# Substitutions in a minibinder against a DUF1320 domain-containing protein

The target was a DUF1320 domain-containing protein from Nitrospirota.

Target sequence: MYITATDICAVIKEAAVIELTDDENTGSANVDFVNSAITQSDGVIDSYLATRYKLPLSLVPDVIKSVAVTLTVYNLYQRSSLEIDEKIKRAYTDAVSLLKDISKGAASLGLEERTTTSADLAESNKTTTDRVFTLDKLKGW

Starting minibinder sequence: SPARRRNRLLFLLQGAAYANGIELTDQDREALTDAAIEAFGGDREKIEELIDEIMEILADLEPISDEFYDAVDEAVDKLEEAAADQ

Structure prediction before any mutation:
């Protein structure tokens, strides 16, 4: 999980979340629809990151949280009857493009990538967590 | 490619704005500065000052509005411009 329903409500106003999810006109946001949109976004992000990173990530970078917000907002609009603004469509396209770049290694998260050497050694339960700590301490500022 | 680094910087700016509705952290400021220099180059001190200005503007805008997305695009363009003027 990259973001929560609380994160979505903090980024977009509750009134907007209500408009996007309150199909029955209860006057309240439908948290189940928000969580479903988040879960759908998680699945997309996981499918791209899994090619290069061991999941779950040891630390979720802000760039991935930004992608998760972007995808979730798009999913909320897509499920609603509201017209999807062109800037929201563009943001979605750019987020997918970034995820593709990450999966290909053309853009890096700065985290330890999935190791093929560990697979060669048949020690799949050894994690990249130790490498992430080392990389974080040694990033050259 | 430059386009990939631009796109990554754009999502870092958005992420910082979403996360820092209160105050930009030193870690986020450093990460944004590093990403801008990685994408376009430029003088670090000048880029840091511009990032502070950009993040103040973004913090005052409604997230996911047309104005917000336009401001993020303009911010990336201004960072590129500032680097070119170095």
């Amino acid at each position: 999980m990259y973001i929560t329903a609380t994160d979505i409500c903090a980024v977009i106003k509750e009134a907007a979340v209500i408009e996007l999810t309150d199909d029955e006109n209860t006057g309240s946001a439908n948290v189940d629809f928000v969580n479903s949109a988040i879960t759908q976004s998680d699945g997309v992000i996981d499918s791209y990151l899994a090619t290069r990173y061991k999941l779950p990530l040891s630390l979720v970078p802000d760039v991935i949280k930004s992608v998760a917000v972007t995808l979730t907002v798009y999913n909320l609009y897509q499920r609603s009857s509201l017209e999807i603004d062109e800037k929201i469509k563009r943001a979605y396209t750019d987020a997918v493009s970034l995820l593709k770049d990450i999966s290909k290694g053309a853009a890096s998260l700065g985290l330890e990538e999935r190791t093929t050497t560990s697979a060669d050694l048949a020690e799949s339960n050894k994690t990249t967590t130790d490498r992430v700590f080392t990389l974080d301490k040694l990033k050259g500022w | 490619s430059p386009a990939r680094r631009r796109n990554r910087l754009l999502f870092l700016l958005q992420g910082a704005a979403y996360a820092n509705g209160i105050e930009l952290t030193d870690q986020d400021r450093e990460a944004l500065t590093d990403a801008a220099i990685e994408a376009f180059g430029g003088d670090r001190e000048k880029i840091e000052e511009l990032i502070d200005e950009i993040m103040e503007i973004l913090a005052d805008l409604e997230p996911i509005s047309d104005e917000f997305y336009d401001a993020v695009d303009e911010a990336v363009d201004k960072l590129e411009e500032a680097a070119a003027d170095q």

All structures and changes in binding described here were computed, not measured.

## Step 1: Arg4Trp/Asp73Glu

The Arg4Trp/Asp73Glu variant had a higher predicted affinity than the starting design. In helix 1, Arg4 had formed a salt bridge with target Asp101. Tryptophan gave that up but still lay against Asp101 and Ala106, reached Ala107 and hydrogen-bonded to the Ala106 backbone. In helix 4, Glu73 kept the salt bridge to target Arg90 while approaching the like-charged Asp94.

The binder shifted: Gly15 replaced Gln14 in hydrogen-bonding to target Ser66, and Arg8 lost its bond to target Ser108. The indole's broad face may have helped, but neither substitution was made alone. Both were carried forward in the current lead.

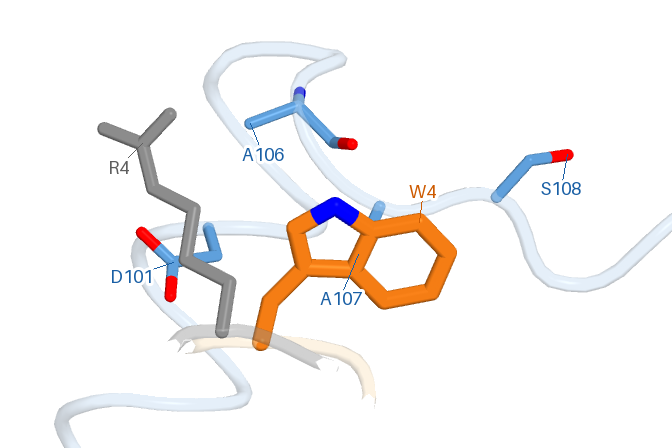
Arg4Trp, with the old side chain in gray, the new one in orange, and target Asp101, Ala106, Ala107 and Ser108 in blue. Only one of the repeated predictions is pictured each time, with dashes for its possible hydrogen bonds; the description keeps to bonds found in a majority of the models.

## Step 2: Phe11Met/Gln14Glu

Versus the current lead, Phe11Met/Gln14Glu was predicted to bind far worse, and it could not be placed reliably. In helix 1, Phe11 had nestled among target Ser66, Val67, Thr70, Asp94, Ala95 and Leu98, whereas Gln14 only grazed the surface. Flexible methionine may have filled the ring's space poorly, or glutamate's charge may have been unwelcome.

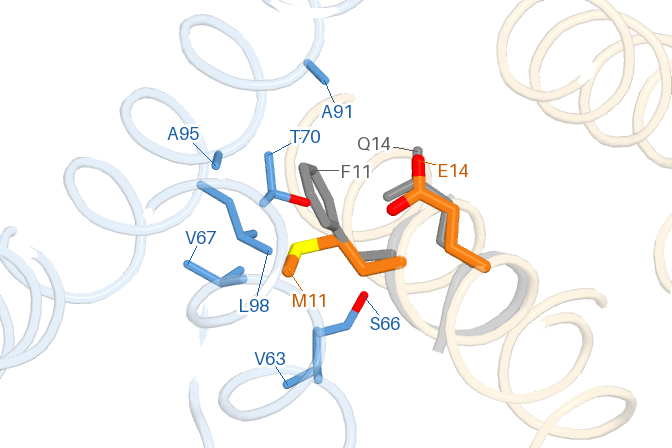
Phe11Met/Gln14Glu laid onto the earlier pose, near target Ser66, Val67, Thr70 and Leu98.

## Step 3: Asn7Ile/Asp66Ile

Introducing Asn7Ile/Asp66Ile sharply decreased the computed affinity and left the binding mode uncertain. Asn7, in helix 1, had hydrogen-bonded to the backbone of target Asp94, and Asp66, in helix 4, had rested against target Lys87 near Asp85. Hydrophobic isoleucine plausibly suited one or both of these polar settings badly.

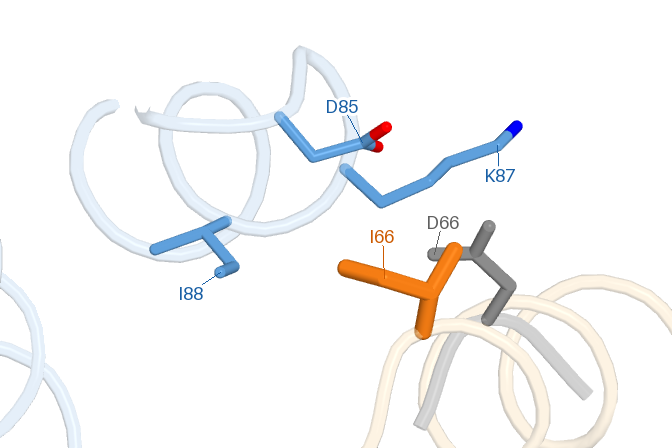
Asp66Ile beside target Asp85, Lys87 and Ile88.

## Step 4: Phe11Leu/Ile64Ala

According to the model, Phe11Leu/Ile64Ala likely diminished binding greatly, and no dependable arrangement emerged. The pair removed the ring at binder position 11 and trimmed a loop side chain that had covered target Ile12 and Val73, probably costing hydrophobic packing at either site or both.

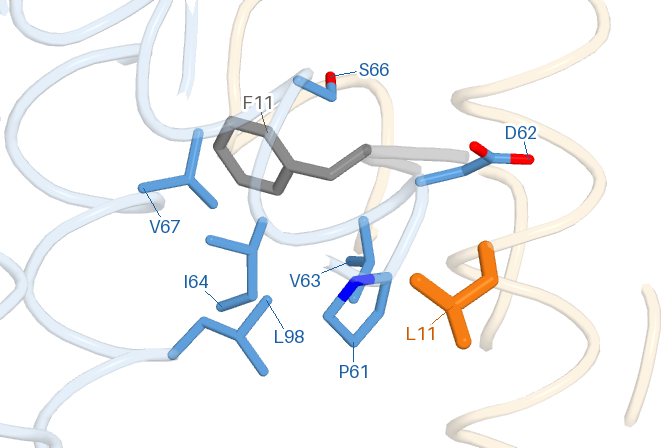
Phe11Leu laid onto the earlier pose, near target Val63, Ser66, Val67 and Leu98.

## Step 5: Arg8Tyr/Leu10Tyr

The model indicated that Arg8Tyr/Leu10Tyr severely weakened the interface, leaving the binder's position unresolved. Within helix 1, Arg8 had only brushed target Val63, Leu98 and Ser108, and Leu10 had made no consistent contact. Such sparse contacts did not explain the loss.

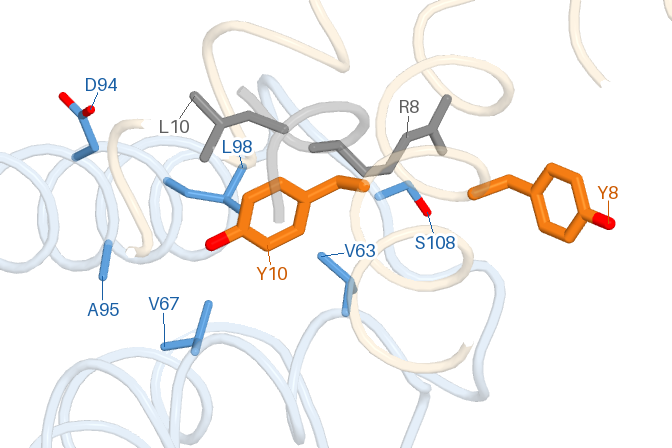
Arg8Tyr/Leu10Tyr laid onto the earlier pose, near target Val63, Asp94, Leu98 and Ser108.

## Step 6: Glu62Asp

The Glu62Asp variant's predicted affinity was lower than the current lead's. From a binder loop, Glu62 had leaned on target Lys13 and formed a salt bridge with it. Aspartate kept the charge but, being one methylene shorter, scarcely reached the lysine, suggesting that length mattered.

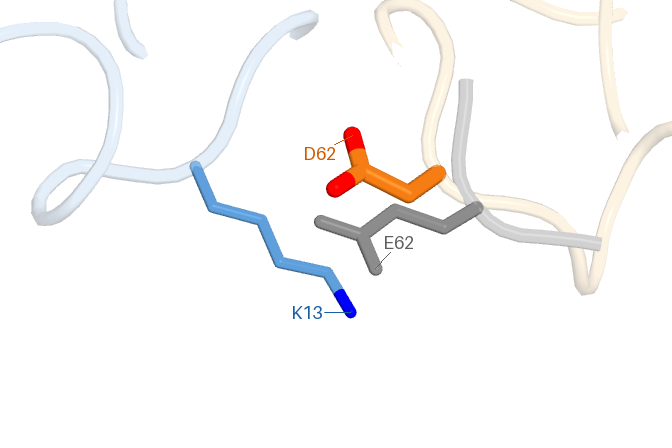
Glu62Asp beside target Lys13.

## Step 7: Ile64Ala/Asp70Ser

Against the current lead, Ile64Ala/Asp70Ser was expected to bind much worse, with no trustworthy placement. Alanine lacked the bulk that Ile64 had set against target Ile12 and Val73, and neutral serine in helix 4 could not reproduce Asp70's salt bridge to target Lys87. Either loss could have contributed.

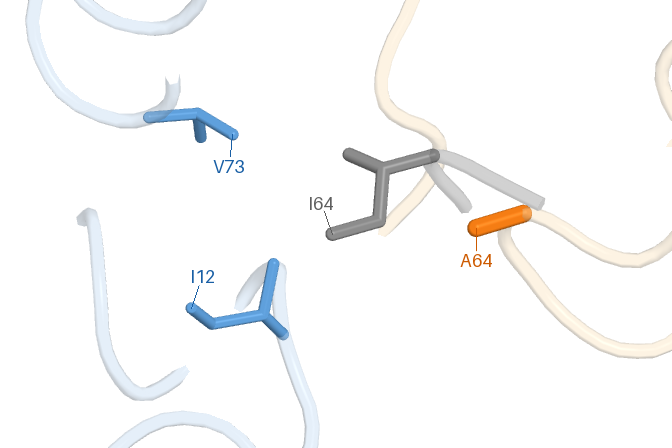
Ile64Ala laid onto the earlier pose, near target Ile12 and Val73.

## Step 8: Arg8Tyr/Glu62Asn

Introducing Arg8Tyr/Glu62Asn decreased the modelled affinity. The binder moved, with Tyr8 meeting target Val63 and Tyr69 reaching target Ile88, but uncharged Asn62 lost the salt bridge to target Lys13 and only skimmed Ile12. That loss was a plausible cause, given step 6. Tyr8 allowed a defined complex here, so step 5's larger drop may have involved Leu10Tyr.

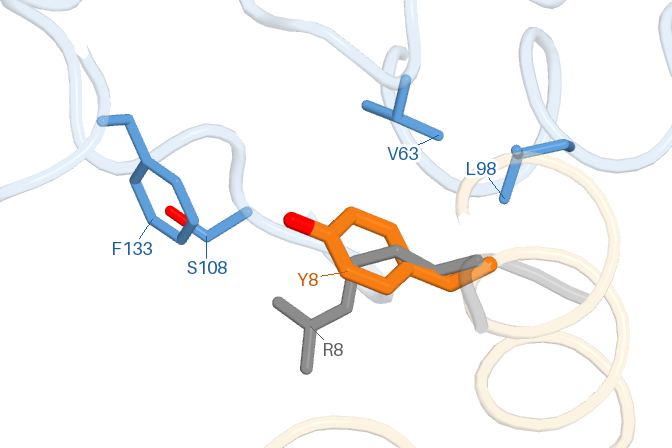
Arg8Tyr among target Val63, Leu98, Ser108 and Phe133.

## Step 9: Ala19Trp

By the model's account, Ala19Trp likely enhanced binding. Ala19, in the loop after helix 1, had made no lasting contact. As the binder shifted, tryptophan settled against target Asp7, Val11 and Val69, apparently covering a largely hydrophobic patch beyond alanine's reach. It joined Arg4Trp/Asp73Glu in the current lead.

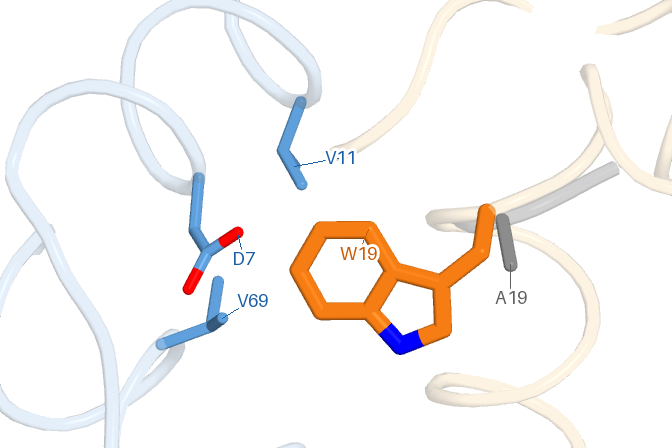
Ala19Trp beside target Asp7, Val11 and Val69.

## Step 10: Asp70Arg

In the model, Asp70Arg weakened the interface. The salt bridge to target Lys87 disappeared, and arginine hardly met the lysine, as would be expected between positive charges. A new contact between binder Asn7 and target Leu98 evidently did not compensate.

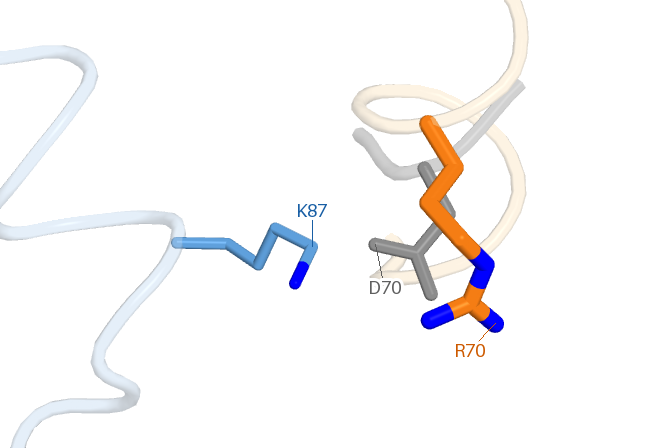
Asp70Arg beside target Lys87.

## Step 11: Trp4Phe

Computed affinity was lower for Trp4Phe than for the current lead. In a shifted pose, phenylalanine retained target Asp101, Ala106 and Ala107 as neighbours and added Leu98 and Ile102. It had no ring NH to donate to the Ala106 backbone, however, so that hydrogen bond may have been worth more than the extra packing.

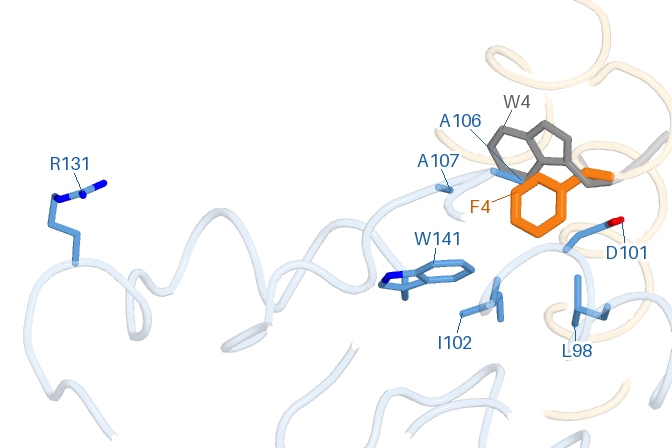
Trp4Phe among target Leu98, Asp101, Ile102, Ala106 and Ala107.

## Step 12: Asn7Pro/Gln14His

Relative to the current lead, Asn7Pro/Gln14His was predicted to bind far worse, and its orientation was unclear. Proline could not supply Asn7's hydrogen bond to the target Asp94 backbone and may have distorted helix 1. Gln14 had lain only loosely near target Ser66 and Thr70, and histidine's share could not be separated.

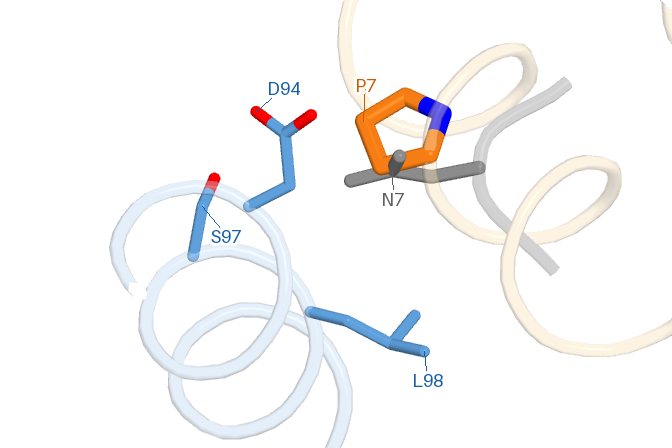
Asn7Pro beside target Asp94, Ser97 and Leu98.

## Step 13: Phe11Tyr

Introducing Phe11Tyr greatly decreased the predicted affinity. Tyrosine kept most of the ring's contacts and hydrogen-bonded to the backbone at target Ala91 and Ala95. However, it lost target Leu98, and binder Asn7 lost its bond to target Asp94. Burying a hydroxyl in this snug site probably cost more than the new bonds repaid.

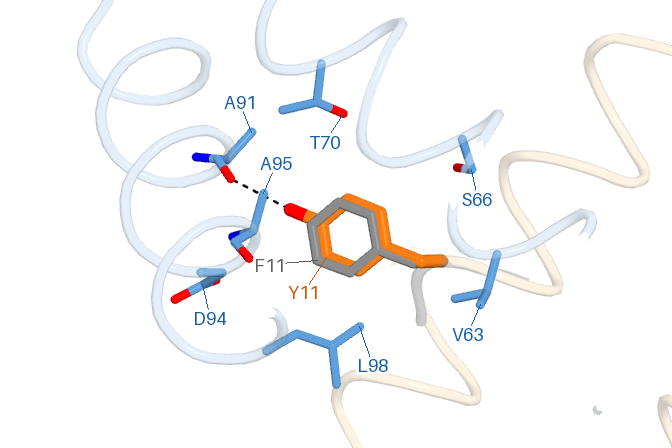
Phe11Tyr among target Ser66, Thr70, Ala91, Asp94, Ala95 and Leu98.

## Step 14: Trp4Arg/Phe11Leu

Going by the model, Trp4Arg/Phe11Leu likely diminished binding severely, and no convincing complex resulted. It removed both the indole bonded to target Ala106 and the ring seated by target Val67 and Leu98. The starting design had accommodated Arg4, which made leucine the likelier cause, though this was not isolated.

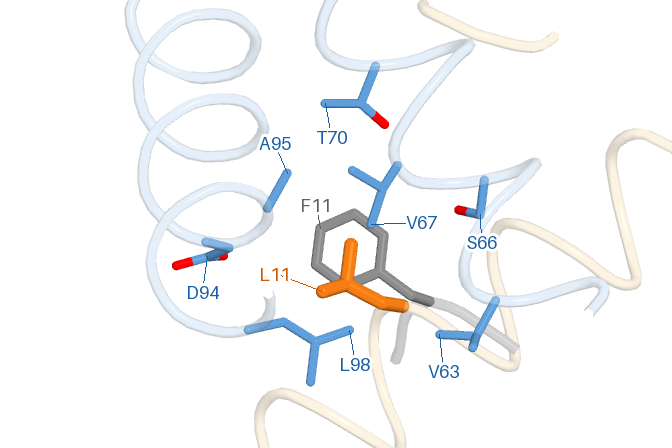
Phe11Leu among target Ser66, Val67, Thr70, Ala95 and Leu98.

## Step 15: Asp70Pro

The model had Asp70Pro weakening the interface. Proline touched target Lys87 but could not pair with its charge, and as the binder shifted, its Asp66 also left that lysine. As with arginine, the missing salt bridge was a likely reason, perhaps compounded by strain in helix 4.

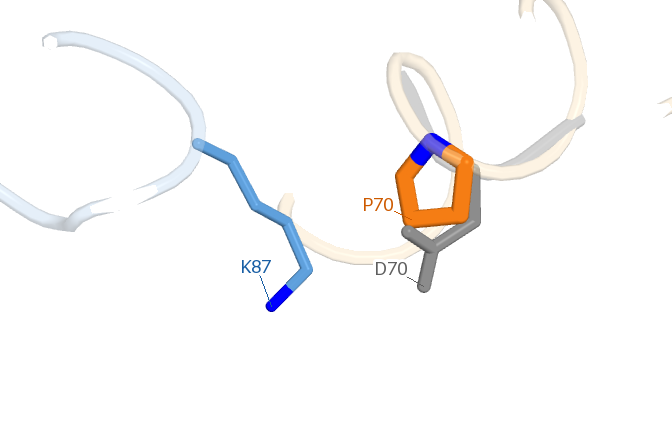
Asp70Pro beside target Lys87, with the old binder laid onto the new pose.

## Step 16: Gly15Asn/Tyr18Ile

The Gly15Asn/Tyr18Ile variant's modelled affinity fell below the current lead's. In helix 1, Asn15 pressed against target Asp62 and Ser66 without glycine's backbone hydrogen bond, while Ile18 kept target Val11 but lost Val69. The binder shifted: Trp19 also left target Val69, Ile64 traded target Ile12 for Val11, and Gln14 regained its bond to target Ser66. Added bulk at position 15 or the missing ring at 18 may have unseated the helix.

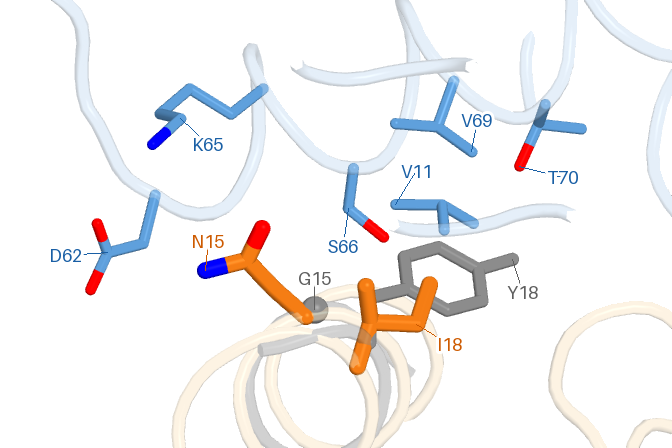
Gly15Asn/Tyr18Ile near target Val11, Asp62, Ser66 and Val69.

## Step 17: Trp4Arg/Ile64Gly

Versus the current lead, Trp4Arg/Ile64Gly was computed to bind far worse, with no well-defined fit. Arginine displaced the indole beside target Ala106 and Ala107, and glycine left no side chain for target Ile12 and Val73. Both losses, along with a looser loop, may have contributed.

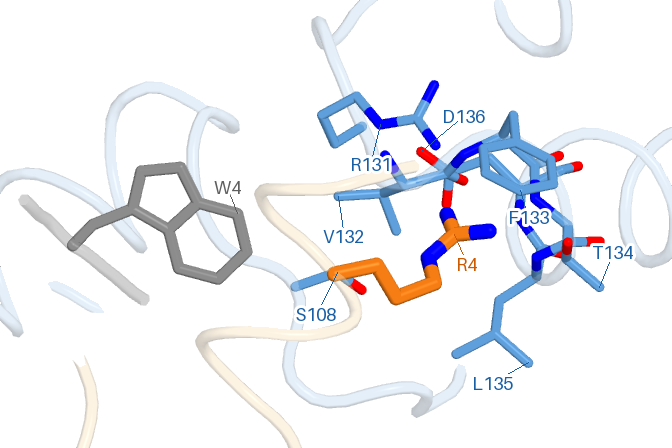
Trp4Arg laid onto the earlier pose, near target Ser108, Arg131, Phe133 and Asp136.

## The design with Arg4Trp/Ala19Trp/Asp73Glu

The best design overall carried Arg4Trp/Ala19Trp/Asp73Glu, from steps 1 and 9. It was predicted to bind far better than the starting design, and its interface was modelled with confidence.

Final sequence: SPAWRRNRLLFLLQGAAYWNGIELTDQDREALTDAAIEAFGGDREKIEELIDEIMEILADLEPISDEFYDAVEEAVDKLEEAAADQ

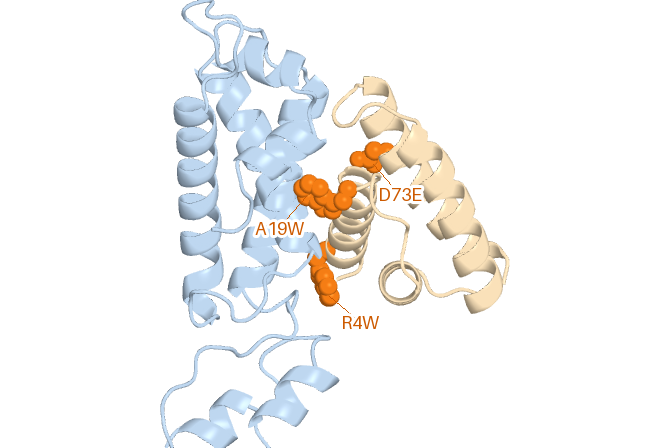
The final complex, with the target in pale blue, the binder in pale orange and the side chains from Arg4Trp/Ala19Trp/Asp73Glu as orange spheres.

## What the predictions favored

The predictions favored aromatic side chains along and just beyond binder helix 1. Phenylalanine suited position 11, among target Val67, Thr70, Ala95 and Leu98. Tryptophan suited position 4, where it combined packing with a hydrogen bond to target Ala106, and position 19, where it covered target Val11 and Val69. Binder Asn7, Gly15, Tyr18 and the hydrophobic loop residue Ile64 also looked worth keeping, although each was changed only in a pair.

Acidic side chains were preferred opposite the target's lysines: aspartate at binder position 70 for Lys87, and glutamate at 62 for Lys13. The latter was tested only before Ala19Trp, and its salt bridge was not among the final contacts.

The predictions argued against removing those charges, putting proline in the contacting helices or shrinking Ile64. Above all, they argued against replacing Phe11: every variant that did so fared far worse, even the one that only added a hydroxyl.